Biochemist: The target is the CRISPR-associated endonuclease Cas2 from Bacillota.

Target sequence: MRVLIMFDLPMDDTVAVRHYTQFRKFLIRQGYFMIQYSIYCKIMPNRDGVKSHIEYIKRYLPPDGAVYVLQVTEKQYQGMKLLTGKKQIIEEKLTIDKTIIF

Starting minibinder: HSSIETMFSMLEFVKEIIESMPLEGTADFSFIAIINIGGVSAVIDVDSEEKKLNFELSKKKDGDESKIIKKVIKNLKEFVEFLEEKLKELQ

Structural biologist: All structures and binding effects here are computed, not measured.

Biochemist: Tell me if mutating the binder's aspartate 28 to serine, phenylalanine 29 to glutamate and phenylalanine 31 to tyrosine compromises binding.

Structural biologist: Yes, predicted binding is badly compromised. In the starting design, loop residue Asp28 forms a salt bridge with target Arg47, and Phe31, in the first strand, packs against target Tyr68 and Leu70. Losing that charge and adding a hydroxyl at a hydrophobic contact could both hurt, but the variant has no reliable pose to inspect.

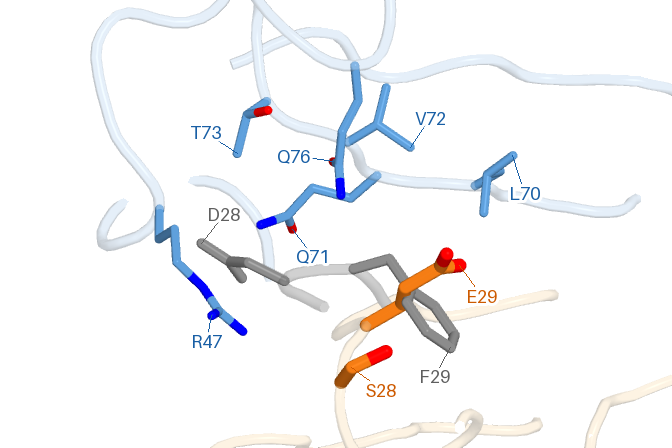
Aspartate 28 to serine and phenylalanine 29 to glutamate, overlaid on the earlier pose near target Arg47 and Gln71, with old side chains gray, new ones orange and target residues blue. Only one of the repeated predictions is pictured each time, with dashes for its possible hydrogen bonds; the text goes by what most predictions agree on, which may be fewer bonds.

Biochemist: What is the impact of phenylalanine 29 to leucine, asparagine 36 to aspartate and isoleucine 37 to valine?

Structural biologist: Predicted binding strength falls sharply, and the binder finds no convincing placement. Phe29 and Ile37 only graze the target in the starting design, whereas Asn36 hydrogen-bonds to the backbone of target Pro62. An aspartate side chain cannot donate such a bond, which may contribute.

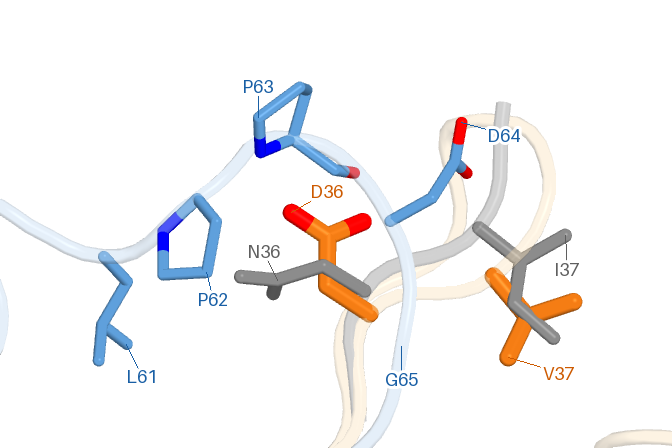
Asparagine 36 to aspartate and isoleucine 37 to valine beside target Pro62 to Gly65.

Biochemist: Say we engineered in methionine 10 to arginine and phenylalanine 29 to tryptophan. Gain, loss or no real change?

Structural biologist: A predicted gain, making this the current lead. Met10, in the first helix, has no stable target contact, but arginine reaches target Ala66 and forms a salt bridge with target Asp8. Trp29 remains peripheral, while binder Val14 gains packing against target Tyr68. Better engagement of the helix is a plausible explanation.

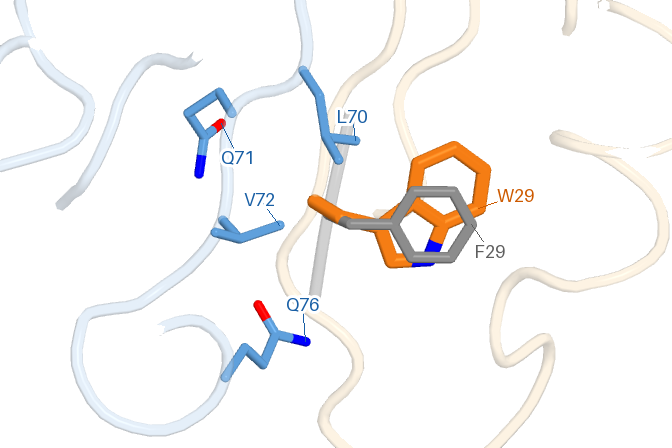
Phenylalanine 29 to tryptophan near target Gln71, Val72 and Gln76.

Biochemist: Can phenylalanine 13 to leucine, alanine 33 to valine and isoleucine 34 to valine be regarded as beneficial?

Structural biologist: No, they are predicted to be detrimental. Leu13 loses phenylalanine's packing against target Tyr68, though Val33 still touches that ring. The shorter Val34 keeps target Leu61 but no longer reaches target Lys58. No single mutation can be blamed.

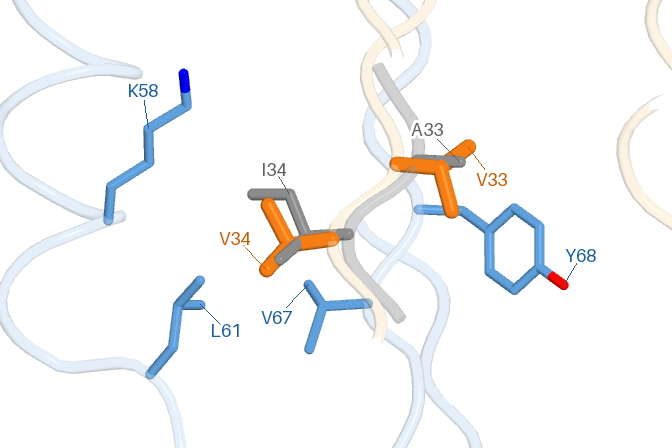
Isoleucine 34 to valine and alanine 33 to valine with target Lys58, Leu61 and Tyr68.

Biochemist: Do aspartate 28 to glutamate and glutamate 50 to aspartate compromise binding?

Structural biologist: No, modelled binding is intact, and the current lead stays. Both keep their charge, yet they lose their salt bridges to target Arg47 and Lys51, respectively. Binder residues 36 and 38 regain hydrogen bonds to the target's loop at Pro62 and Asp64, perhaps compensating.

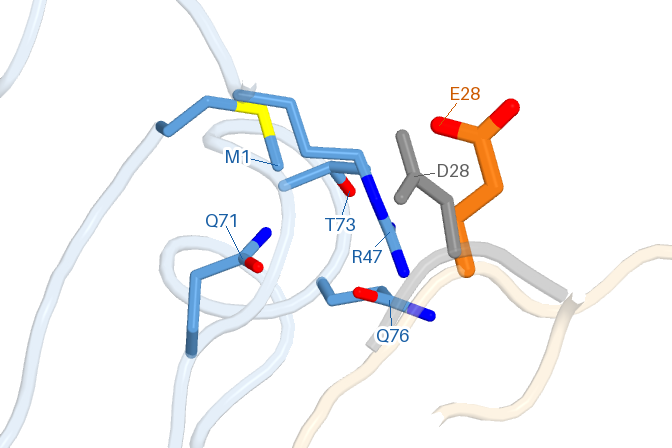
Aspartate 28 to glutamate near target Arg47, Thr73 and Gln76.

Biochemist: Identify the impact of isoleucine 17 to serine, serine 30 to glycine and isoleucine 32 to valine.

Structural biologist: Predicted binding strength decreases. Gly30 keeps its backbone pairing with target Gln71 but loses serine's additional hydrogen bond, and glycine generally destabilizes strands. Val32 preserves the packing against target Ile54. Position 17 makes no steady contact either way, though a small polar residue could loosen the binder's helix packing.

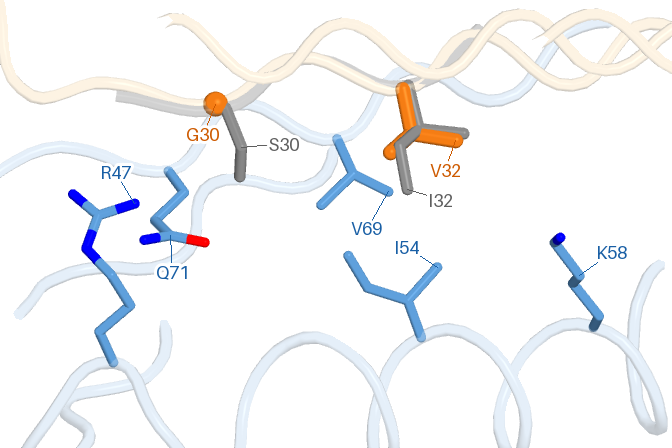
Isoleucine 32 to valine and serine 30 to glycine with target Ile54, Val69 and Gln71.

Biochemist: Suppose we introduce serine 3 to arginine, isoleucine 32 to valine and glycine 38 to lysine. Which way does binding go?

Structural biologist: It is predicted to strengthen, and this becomes the current lead. Lys38 makes a backbone hydrogen bond to target Asp64, which glycine only brushes. Val32 retains isoleucine's contacts, and Arg3 has no steady partner. Added positive charge may suit the nearby acidic residues, but that is an inference.

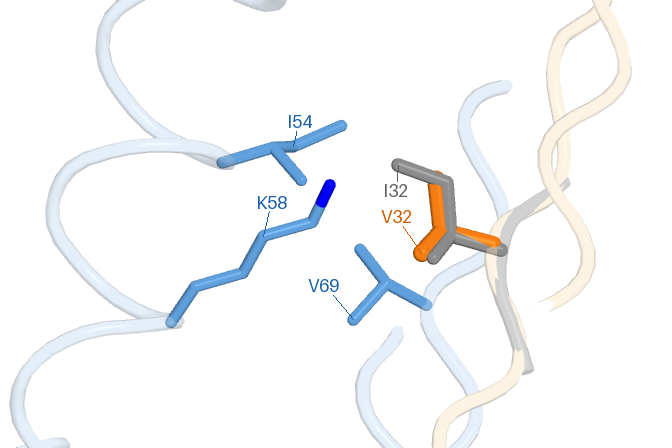
Isoleucine 32 to valine near target Ile54, Lys58 and Val69, with the old binder overlaid on the new pose.

Biochemist: Are glutamate 19 to aspartate, serine 20 to arginine and isoleucine 37 to leucine beneficial?

Structural biologist: No, the prediction is weaker binding. Helix positions 19 and 20 have no lasting target contact before or after, and position 37 stays marginal. Binder Ile35 and Glu49 lose packing against target Ala66 and Arg47, but the mutated residues' own contacts don't explain the result.

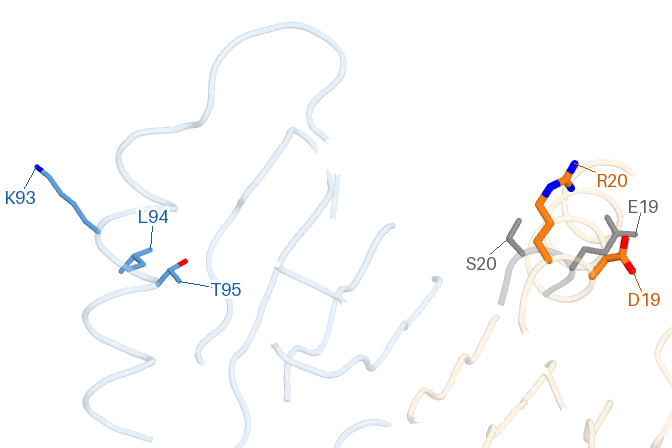
Serine 20 to arginine and glutamate 19 to aspartate near target Lys93, Leu94 and Thr95.

Biochemist: Tell me if methionine 21 to histidine, leucine 23 to isoleucine and glutamate 24 to leucine compromise binding.

Structural biologist: Yes, computed binding suffers. In this loop, Met21 packs against target Leu70, which the more polar histidine hardly reaches. Leu24 adds a backbone hydrogen bond to target Gln76, apparently not enough, and position 23 stays out of steady contact.

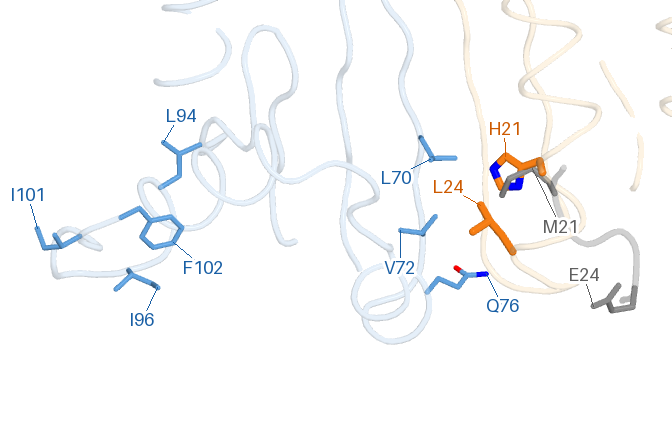
Methionine 21 to histidine and glutamate 24 to leucine near target Leu70, Val72 and Gln76.

Biochemist: What is the impact of just isoleucine 17 to serine and serine 30 to glycine?

Structural biologist: Predicted binding strength decreases. Gly30 again gives up a hydrogen bond to target Gln71, and position 17 still lacks a steady partner. Since the current lead already carries Val32, this pair is harmful in itself, though their shares are unresolved.

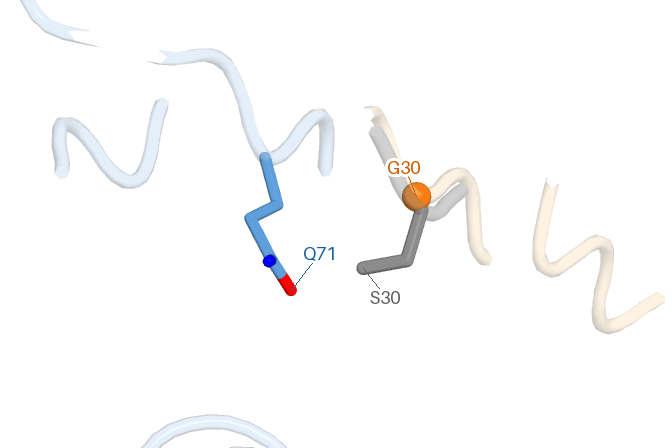
Serine 30 to glycine beside target Gln71.

Biochemist: Say we engineered in serine 30 to glutamine, lysine 38 to arginine and glutamate 49 to tyrosine. Gain, loss or neither?

Structural biologist: A modelled gain, so this is now the current lead. Gln30 keeps the hydrogen bonding to target Gln71, while Arg38 loses the bond to target Asp64. Loop residue Tyr49 gives up glutamate's salt bridge but still packs against target Arg47, a favorable partner for an aromatic ring. The pose shifts: binder Arg3 and Thr6 now meet target Asp8, Arg10 loses its salt bridge there and gains target Met6, and binder Phe13 and Val14 leave target Tyr68.

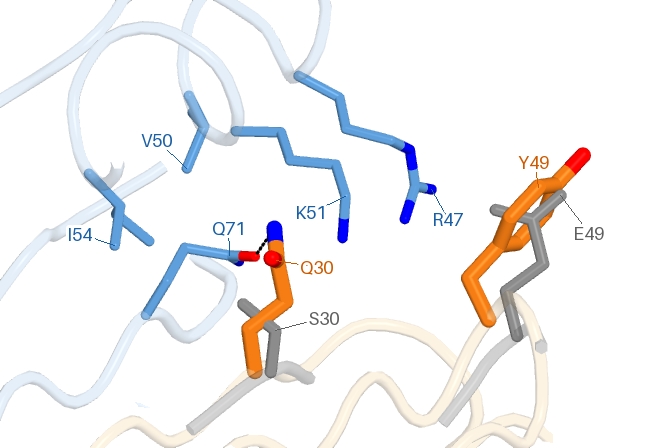
Serine 30 to glutamine and glutamate 49 to tyrosine with target Arg47, Ile54 and Gln71.

Biochemist: Can arginine 10 to methionine, methionine 21 to isoleucine and isoleucine 34 to valine be considered beneficial?

Structural biologist: Yes, they are predicted to help, and this design becomes the current lead. Position 10 now lies against target Met6 and Tyr68, where a hydrophobic methionine plausibly fits better than a charge. Ile21 keeps the contact with target Gln76, and Val34 holds target Leu61 while releasing Lys58. The credit belongs to the three together.

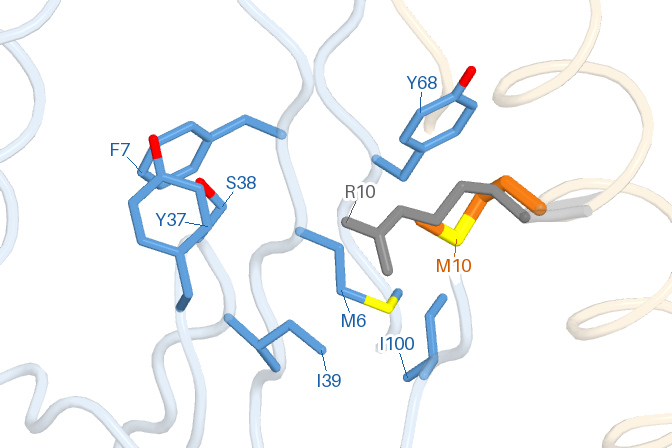
Arginine 10 to methionine near target Met6 and Tyr68.

Biochemist: Do glutamate 16 to aspartate, isoleucine 17 to valine and isoleucine 37 to valine compromise binding?

Structural biologist: No, predicted binding is about the same, so the current lead stands. Asp16 gains a salt bridge with target Lys87, and Val37 settles against target Gly65. Ile17 packs against target Leu70 and Met80 in this pose, whereas valine keeps only Met80. These changes may offset each other.

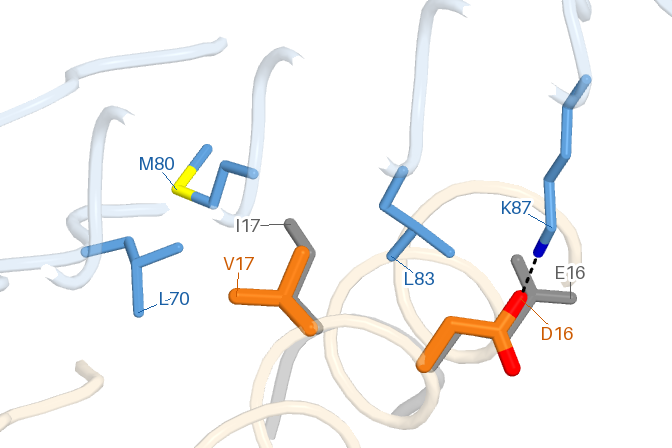
Isoleucine 17 to valine and glutamate 16 to aspartate with target Leu70, Met80 and Lys87.

Biochemist: Identify the impact of glutamate 16 to asparagine, phenylalanine 31 to tyrosine and valine 32 to asparagine.

Structural biologist: Computed binding strength drops steeply. Tyr31 loses phenylalanine's close packing against target Tyr68 and Leu70, suggesting little tolerance for a hydroxyl. Asn32 keeps its backbone bond but moves from target Lys58 to hydrophobic Ile54, a poor match for an amide. Asn16 loses only a glancing contact.

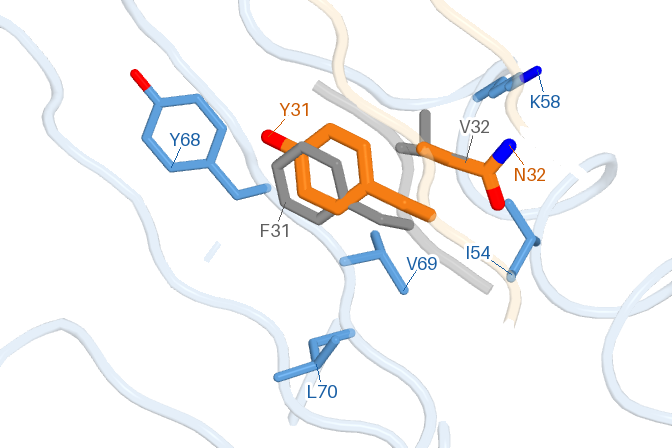
Valine 32 to asparagine and phenylalanine 31 to tyrosine with target Ile54, Tyr68 and Leu70.

Biochemist: Suppose we make methionine 7 to phenylalanine and isoleucine 17 to serine. Gain or loss?

Structural biologist: A large predicted loss. Ser17 abandons target Leu70 and Met80, and Phe7 loses methionine's faint contact with target Tyr68. The pose shifts, costing binder Thr6, Met10 and Ile21 their packing. Each design with Ser17 fares poorly, suggesting a need for hydrophobic bulk there.

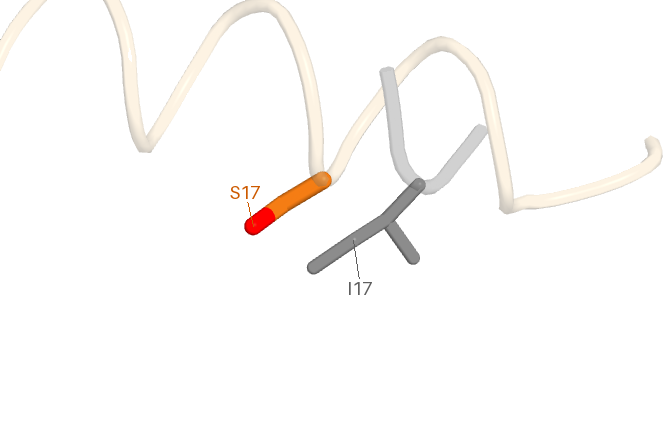
Isoleucine 17 to serine, with the old binder overlaid on the new pose and no target residue near enough to draw.

Biochemist: Are phenylalanine 13 to tryptophan, aspartate 28 to serine and valine 32 to glutamine beneficial?

Structural biologist: No, they are predicted to be highly detrimental. Ser28 reduces the salt bridge with target Arg47 to a hydrogen bond and loses packing against target Met1 and Thr73. Trp13 gains packing against target Met6 and Met80, while Gln32 touches target Ile54 and hydrogen-bonds to Lys58. These new contacts may not repay the lost charge and the polar residue in the strand.

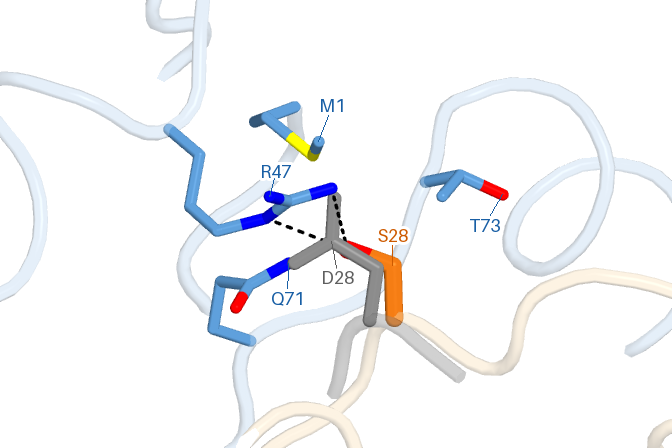
Aspartate 28 to serine with target Met1, Arg47, Gln71 and Thr73.

Biochemist: Tell me if glutamate 16 to arginine, alanine 33 to valine and tyrosine 49 to glutamine compromise binding.

Structural biologist: Yes, severely, in the prediction. Val33 and Gln49 still touch target Tyr68 and Arg47, respectively, and Arg16 loses glutamate's slight contact with target Leu83 and Lys87. The pose shifts, however, pulling binder Arg3 and Thr6 off target Asp8.

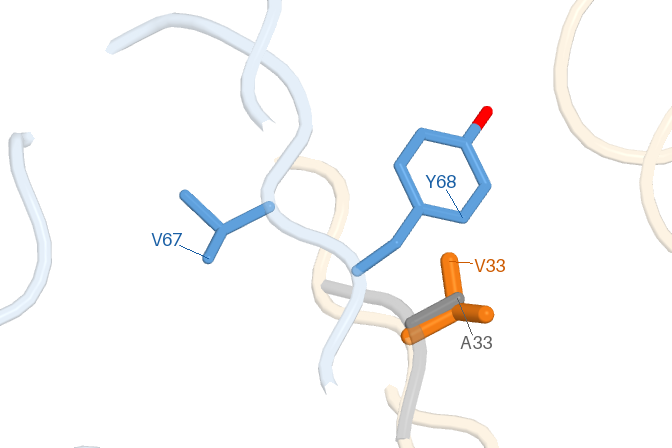
Alanine 33 to valine beside target Val67 and Tyr68.

Biochemist: What is the impact of isoleucine 21 to methionine, valine 34 to isoleucine and tyrosine 49 to glutamate?

Structural biologist: Predicted binding strength falls a long way. These reversions restore position 49's salt bridge with target Arg47 and position 34's packing against target Lys58, but Met21 loses target Gln76. Again the pose moves and the start of the helix disengages, which may outweigh the recovered contacts.

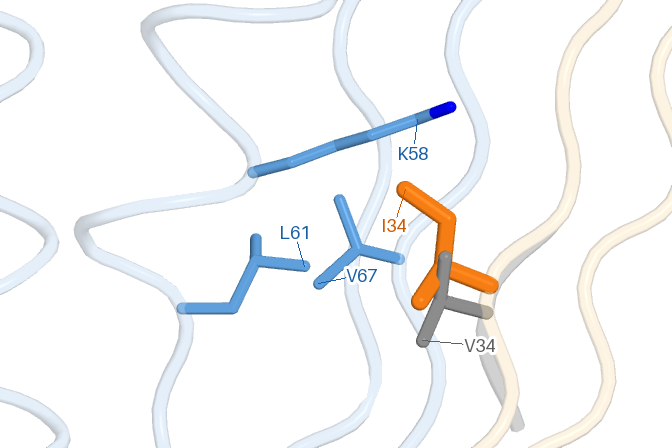
Valine 34 to isoleucine with target Lys58, Leu61 and Val67.

Biochemist: Say we engineered in phenylalanine 13 to tyrosine, alanine 33 to methionine and tyrosine 49 to serine. Gain, loss or no real change?

Structural biologist: A large modelled loss. Ser49 no longer holds target Arg47, Tyr13 loses phenylalanine's light contacts, and Met33 stays on target Tyr68. All three designs replacing Tyr49 shift and lose the same helix contacts, so its ring probably helps set the pose, although it never changes alone.

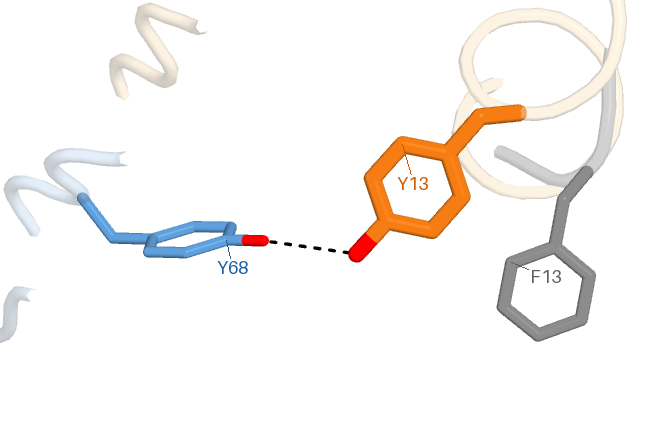
Phenylalanine 13 to tyrosine near target Tyr68, with the old binder overlaid on the new pose.

Biochemist: Which design is best overall?

Structural biologist: The current lead, with a confidently modelled interface and far better predicted binding than the start. It carries Arg3, Ile21, Trp29, Gln30, Val32, Val34, Arg38 and Tyr49, with Met10 restored.

Final sequence: HSRIETMFSMLEFVKEIIESIPLEGTADWQFVAVINIRGVSAVIDVDSYEKKLNFELSKKKDGDESKIIKKVIKNLKEFVEFLEEKLKELQ

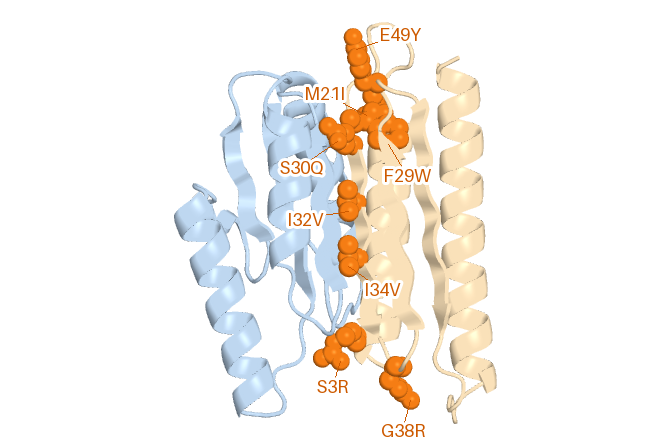
The final complex, with the target pale blue, the binder pale orange and side chains that differ from the start as orange spheres.

Biochemist: What does this target want from a binder?

Structural biologist: The predictions favor a strand whose backbone at binder positions 30, 32, 34 and 36 pairs with target Gln71, Val69, Val67 and Gly65. It suits a hydrogen-bonding side chain at 30, branched hydrophobic residues at 32 and 34, and asparagine at 36. Binder Met10, Leu11, Ile17, Phe31, Ala33 and Ile35 cover the hydrophobic surface around target Tyr68 and Leu70.

At the edges, they favor an acid at binder position 28 and tyrosine at 49 against target Arg47, with binder Arg3 and Thr6 against target Asp8. Binder Asp45 and Asp47 pair with target Lys58 and Lys51.

They disfavor designs with serine at 17 or 28, glycine at 30, tyrosine at 31, polar residues at 32, larger residues at 33 or replacements for Tyr49. These mutations all come in combinations, so each individual preference remains an inference.